The target was an Rrf2 family transcriptional regulator from Hyphomicrobiales.

Target sequence: MLTKKAKYALKALAHLANYRPGDSVGVRDIAIAENIPKKFLDTILCELRTAGFVESKMGKHGGYTLARPATDISVGDVVRVIDGTLAPISCASRSRFRACDDCRDPEHCATRLIMLDAKIALAKVLDNFNIAGMRAVSAAADGPFMWHI

Starting binder: GSKESKKVKKLASKALDEAKEKGELDFTDKSKDVALYIFVYMLNVFNGESPKEADKKIIKLIKKLSKEEKKQVKELHEFAVQLFQYVINLLNQ

Structure prediction before any mutation:
Amino acid sequence: MLTKKAKYALKALAHLANYRPGDSVGVRDIAIAENIPKKFLDTILCELRTAGFVESKMGKHGGYTLARPATDISVGDVVRVIDGTLAPISCASRSRFRACDDCRDPEHCATRLIMLDAKIALAKVLDNFNIAGMRAVSAAADGPFMWHI
Amino acid sequence: GSKESKKVKKLASKALDEAKEKGELDFTDKSKDVALYIFVYMLNVFNGESPKEADKKIIKLIKKLSKEEKKQVKELHEFAVQLFQYVINLLNQ
């Protein structure tokens, strides 16, 4: 479920969404702007590149850019790439299923059944929201006007 | 474009009025205007526009609010974010 790593991945993608196609952004600049440890960000960006969310450009003026429009990058897909699952607990994950240490019968576990419904509800929200929306919500949440309320 | 933004703004205004009628929100015309500006701001940023100029306009509107109206804006901001998420969700279907 949503980790600090997935949070940083979403922050990095929302940051890149502020730039036009063709304008690459250096890892160091992203790390400073979003307050992410650079070493950790290097790992995250590599995983995002492998998944096709970002492209890297080599050379002195290289860096990262979004590989698709920000509207085409769903939050749910990013979380699945980085964390492997949207399930709140591992026994509620279809793709990354793992029984709890104390589980006798997952098919009849009330906790698992409730958390499977929670995962389905979470997926509906995250899969229908995108990085352009993240950019917009972040701007409104962190905008200068919030200091005047 | 601009015609779609006006349609969506009108729908947002109706959603706010309905929530007030049901007793779920409370607001004045002034605090409602701030909420609608925040909603439109998110739509504009979503569509790639810079938030810089809109921030100045929202701040001017907030400065005209009473203390009670500023408290209303906190709840209205959350409603505007939820409404924006709902609208984006519909557009992706």

Every structure and binding outcome here was computed, and nothing was measured in the lab.

## Round 1: positions 63 and 92

The binder mutations Lys63→Phe and Asn92→Tyr were together predicted to impair binding severely. In the starting design, the first parent, Lys63 on helix 3 only grazed the target's His148, while Asn92 on helix 4 hydrogen-bonded to the target backbone at Asn128. The variant could not be placed reliably. Losing that bond or adding two bulky rings may have been responsible.

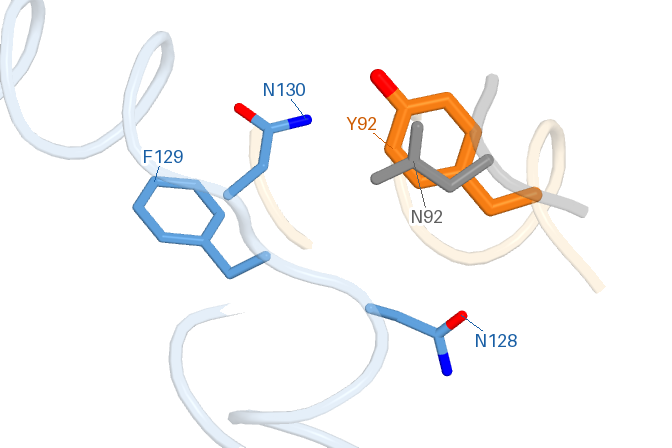
Asn92→Tyr overlaid on the parent's pose, with the old side chain in gray, the new one in orange, and target residues Asn128, Phe129 and Asn130 in blue. Dashes in these pictures mark polar contacts in a single prediction; the text follows the consensus of the predictions, so the two can differ.

## Round 2: positions 62 and 84

Ile62→Thr with Phe84→Arg was predicted to be very harmful. Ile62 had rested against the target's Phe145, His148 and Ile149, and Phe84 had covered target residues Phe129, Gly133, Ala136 and Val137. No convincing complex emerged, plausibly because a small polar side chain and a charged one suited these largely nonpolar patches poorly.

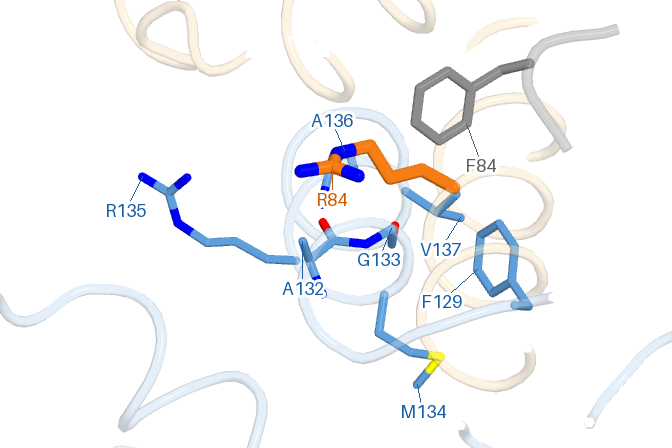
Phe84→Arg laid onto the parent's pose near target residues Phe129, Gly133, Ala136 and Val137.

## Round 3: positions 62 and 73

Combining Ile62→Met and Val73→Lys greatly impaired predicted binding. Both original side chains touched Ile149, the target's last residue, from binder helices 3 and 4. Methionine kept the hydrophobic character, so the lysine's charge seemed a likely problem, but the binding mode was uncertain and the two effects could not be separated.

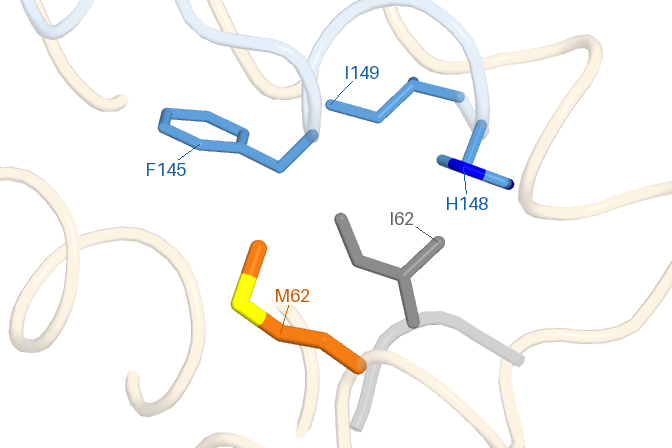
Ile62→Met superimposed on the parent's pose beside target residues Phe145, His148 and Ile149.

## Round 4: positions 46 and 92

Phe46→Met plus Asn92→Lys was predicted to be harmful, though less so than the earlier pairs. The ring of Phe46, on helix 2, had lain over the target's Ala132 and Gly133, and Asn92 had bonded to the backbone of target Asn128. A flexible methionine might cover such small residues less well than a flat ring, although there was no dependable pose to check this against.

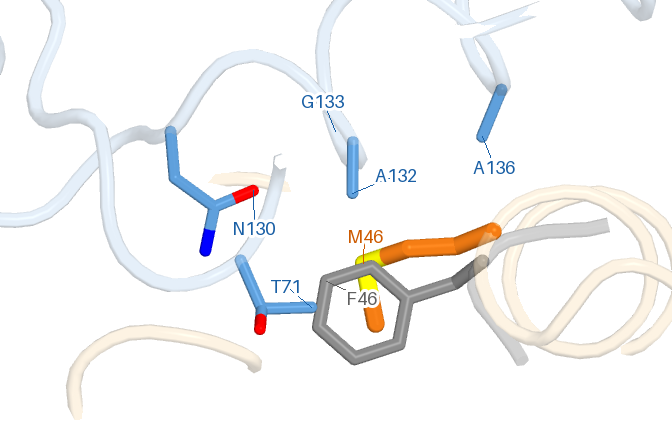
Phe46→Met with target residues Thr71, Asn130, Ala132, Gly133 and Ala136.

## Round 5: position 48

Gly48→Leu, in the loop after helix 2, was predicted to improve binding, and this variant became the parent. Like the glycine, the leucine only brushed the target's Arg135. Elsewhere, binder Val45 gained contact with target Ala139, binder Ile59 lost target Pro144, and the binder's Tyr41 and His77 lost their hydrogen bonds to the target backbone. These contacts did not readily explain the gain; one possibility was that replacing glycine stiffened the loop.

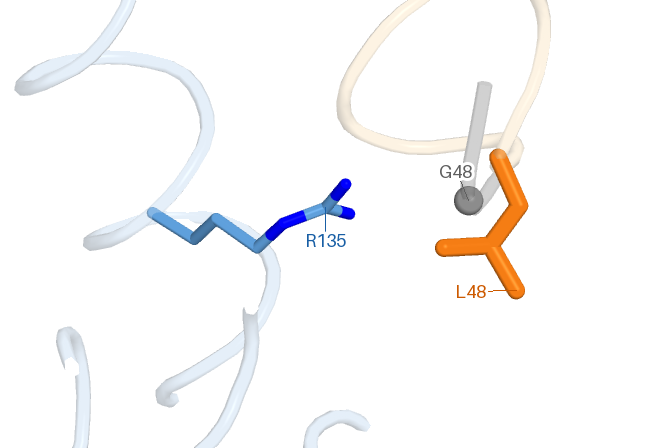
Gly48→Leu next to the target's Arg135.

## Round 6: positions 45 and 48

On the new parent, Val45→Arg and Leu48→Phe were predicted to do considerable harm. Val45 had nestled against the target's Arg135, Ala136 and Ala139, with a backbone hydrogen bond to that arginine, which Leu48 scarcely reached. The model found no trustworthy arrangement. A long, positive side chain at 45 could have crowded the site and repelled the target's arginine, though the new ring may also have contributed.

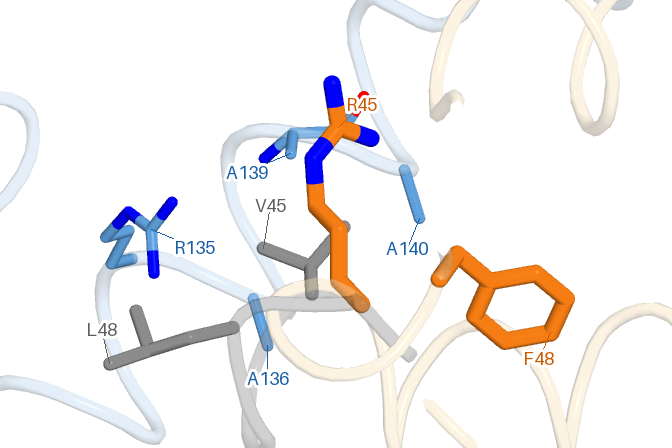
Val45→Arg and Leu48→Phe overlaid on the parent's pose by target residues Arg135, Ala136, Ala139 and Ala140.

## Round 7: position 41

Tyr41→Arg was predicted to impair binding sharply. This helix 2 tyrosine had packed against the target's Ala139, Ala140 and Phe145, and without it the binder had no well-defined placement. Its hydrogen bond was already absent in the parent, so the likelier cost was trading aromatic packing for a charge on a nonpolar surface.

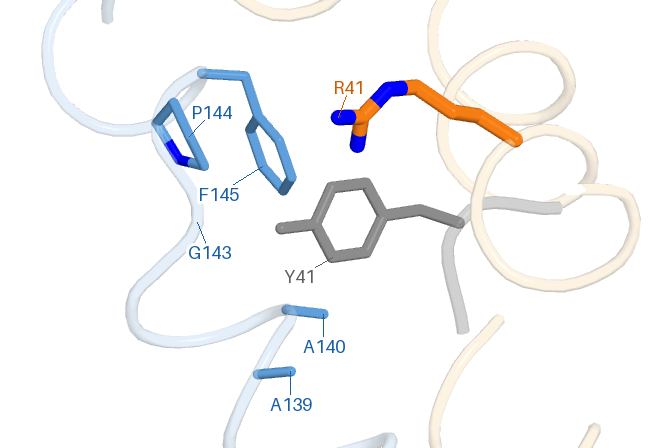
Tyr41→Arg laid onto the parent's pose near target residues Ala139, Ala140, Pro144 and Phe145.

## Round 8: positions 55 and 88

Next came Asp55→Phe with Ile88→Asn, a pair predicted to be highly harmful. Asp55 on helix 3 had touched target Pro144 and hydrogen-bonded to the backbone of target Phe145, while Ile88 on helix 4 had leaned on target Phe129. The new contacts were uncertain, but a phenylalanine side chain cannot make that bond and asparagine offers little hydrophobic surface, so either could have mattered.

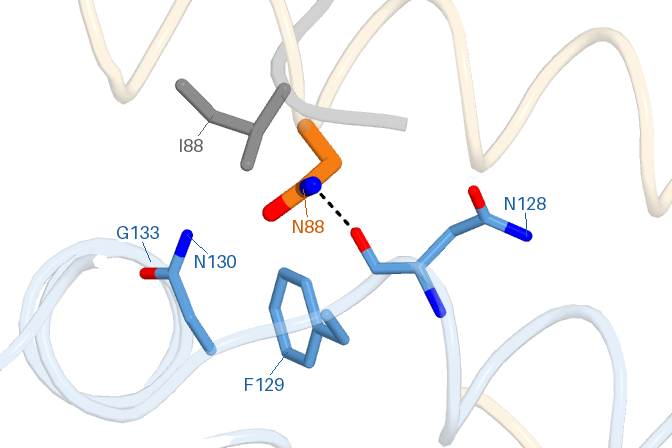
Ile88→Asn with target residues Asn128, Phe129, Asn130 and Gly133.

## Round 9: positions 88 and 89

With Ile88→Gln and Asn89→Val, predicted binding was badly impaired. In the parent, Ile88 met the target's Phe129, and Asn89 touched the target's Asn128 and bonded to its backbone. Reversing the polar and nonpolar pattern may have mismatched this stretch, but the complex was too uncertain to show how.

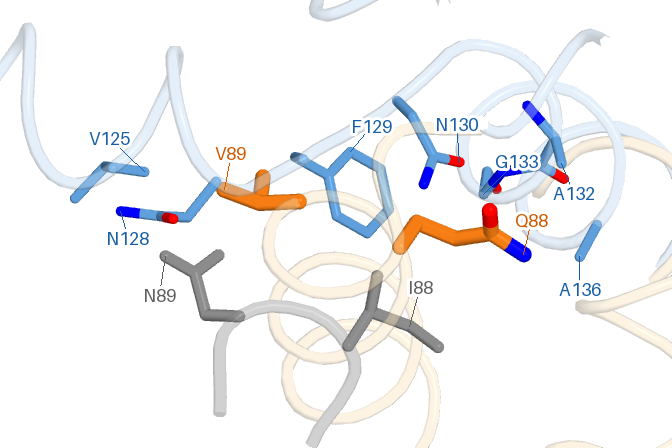
Ile88→Gln and Asn89→Val superimposed on the parent's pose near target residues Val125, Asn128, Phe129 and Asn130.

## Round 10: positions 62 and 73

Ile62→Glu together with Val73→Phe was predicted to be strongly harmful. Ile62 had contacted the target's His148 and Ile149, sharing the latter with Val73. No reliable pose resulted. Glutamate may have been costly to bury, and phenylalanine, though hydrophobic, may have been too large for the valine's space.

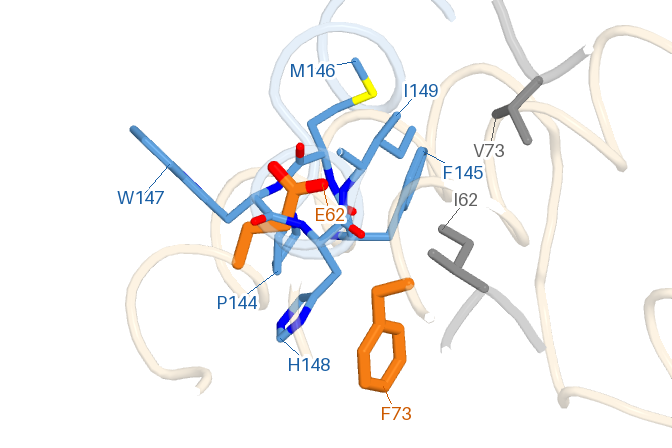
Ile62→Glu and Val73→Phe overlaid on the parent's pose along target residues Pro144 to Ile149.

## Round 11: position 73

The single mutation Val73→Asn was predicted to impair binding heavily. Valine had sat against the target's Ile149, whereas the asparagine variant could not be positioned with confidence. Since the two side chains are similar in size, this suggested that position 73 needed to be nonpolar, whether for the interface or for the binder's own fold.

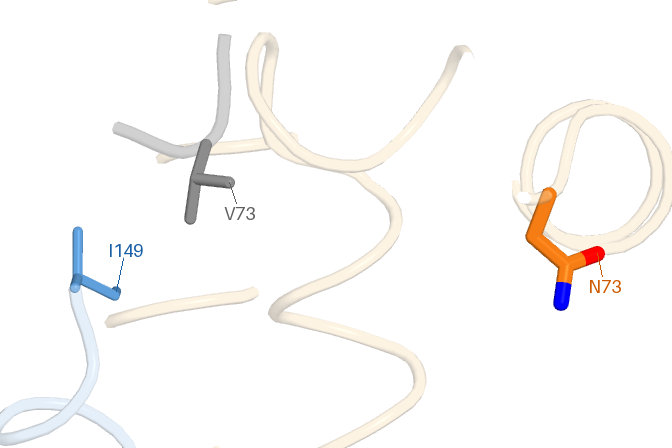
Val73→Asn laid onto the parent's pose beside the target's Ile149.

## Round 12: position 89

For Asn89→Asp, the prediction was severe harm to binding. Asn89 had packed against target Asn128 and bonded to its backbone, and no credible pose remained after the swap. Aspartate has almost the same shape but is negative and lacks a side-chain hydrogen bond donor, so chemistry was a likelier cause than size.

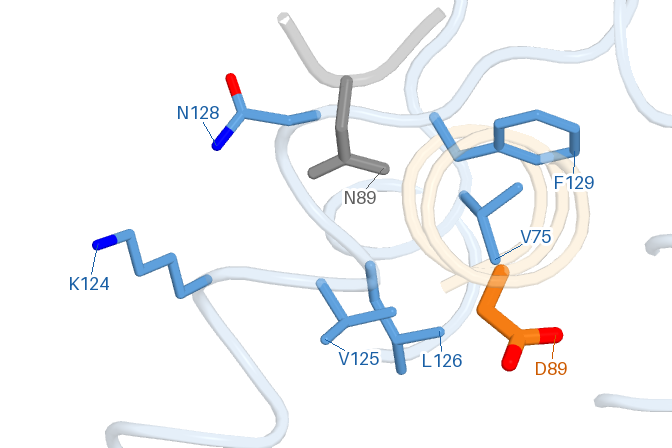
Asn89→Asp superimposed on the parent's pose near target residues Lys124, Val125, Asn128 and Phe129.

## Round 13: positions 81 and 89

Val81→Leu and Asn89→Ala, both on helix 4, were predicted to be helpful as a pair and were carried forward. Val81 had reached only target Val137, whereas the longer leucine also met target Ala140 and Ala141. Binder His77 regained its bond to the backbone of target Ala140 and added packing with target Ala141 and Phe145. In exchange, the binder's Phe84 and Ile88 lost touch with target Phe129, and Phe84 also left target Gly133.

Ala89 still touched target Asn128, without the hydrogen bond. That bond thus seemed dispensable here, which pointed to charge as the problem with aspartate. Fuller packing around Leu81 was a plausible source of the gain, but neither mutation was tested alone.

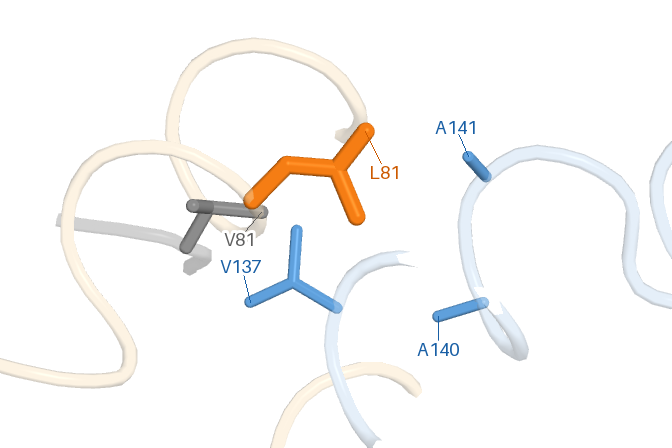
Val81→Leu with target residues Val137, Ala140 and Ala141.

## Round 14: positions 81 and 86

Introducing Leu81→Lys and Tyr86→Ala was predicted to be very harmful. Leu81 had covered the target's Val137, Ala140 and Ala141, and Tyr86, further along helix 4, had rested on the target's Val125 and Phe129. The variant had no clear binding mode, perhaps because it put a charge on one hydrophobic patch while stripping a ring from another.

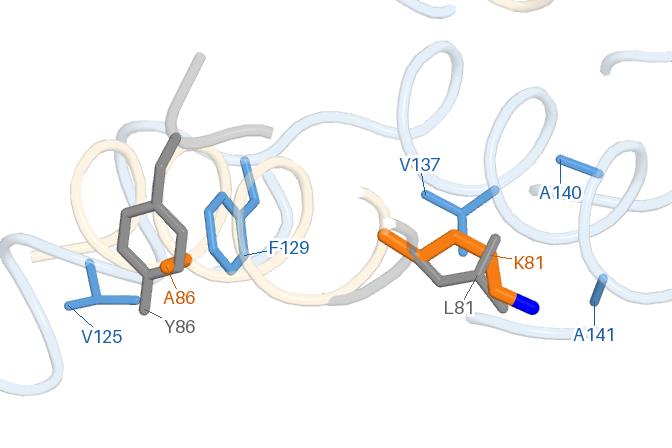
Leu81→Lys and Tyr86→Ala overlaid on the parent's pose with target residues Val125, Phe129, Val137, Ala140 and Ala141.

## Round 15: positions 46 and 83

Phe46→Tyr with Leu83→Asn was predicted to improve binding, and both were kept. Tyr46 preserved the ring's contacts with target Thr71, Ala132 and Gly133, added packing and a hydrogen bond with target Asn130, and made a backbone hydrogen bond to target Arg135. Binder Leu48 also settled against that arginine. Position 83 on helix 4 had no consistent target contact before or after, so the added hydroxyl was the more obvious explanation, though it was not isolated.

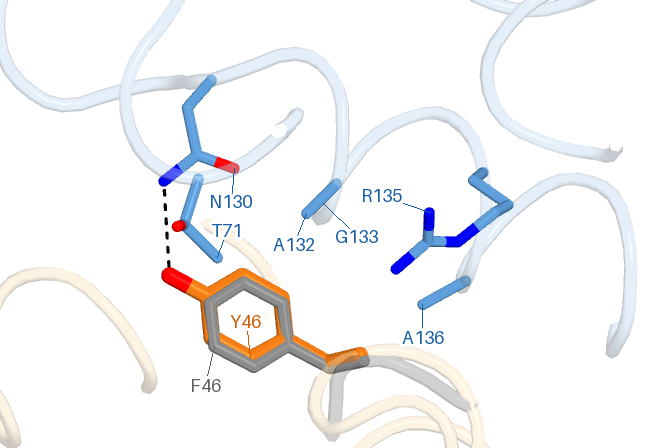
Phe46→Tyr with target residues Thr71, Asn130, Ala132, Gly133 and Arg135.

## The best design and what the predictions favored

The best design came from round 15 and carried Phe46→Tyr, Gly48→Leu, Val81→Leu, Leu83→Asn and Asn89→Ala. It was predicted to bind far better than the start, with a confidently modelled interface.

Final binder: GSKESKKVKKLASKALDEAKEKGELDFTDKSKDVALYIFVYMLNVYNLESPKEADKKIIKLIKKLSKEEKKQVKELHEFALQNFQYVIALLNQ

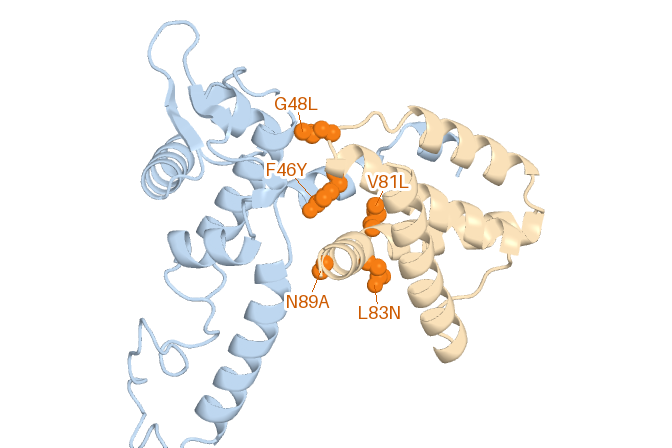
The whole final complex, with the target in pale blue, the binder in pale orange, and side chains that differ from the start as orange spheres.

The predictions favored a mostly hydrophobic face laid along the target's C-terminal stretch, from Asn128 to Ile149. The binder's Tyr41, Met42, Val45, Leu81 and Phe84 covered the alanine-rich target surface around Ala136, Val137 and Ala140. Aliphatic side chains at binder positions 38, 58, 59, 62 and 73 held the target's Phe145, His148 and Ile149, while binder Tyr86 met target Phe129. Polar groups fitted where they had partners: binder Tyr46 bonded to target Asn130, and the binder's Asp55, His77 and Gln85 bonded to the target backbone. Leucine was preferred to glycine at binder position 48, and a small neutral alanine was accommodated at 89.

The clearest things to avoid in the binder, each predicted from a single mutation, were arginine in place of the ring at 41, polar asparagine at 73 and negative aspartate at 89. Charged or polar replacements at 45, 62, 81, 84 and 88 were also disfavored, but they were only tried in pairs, so their individual costs remained uncertain.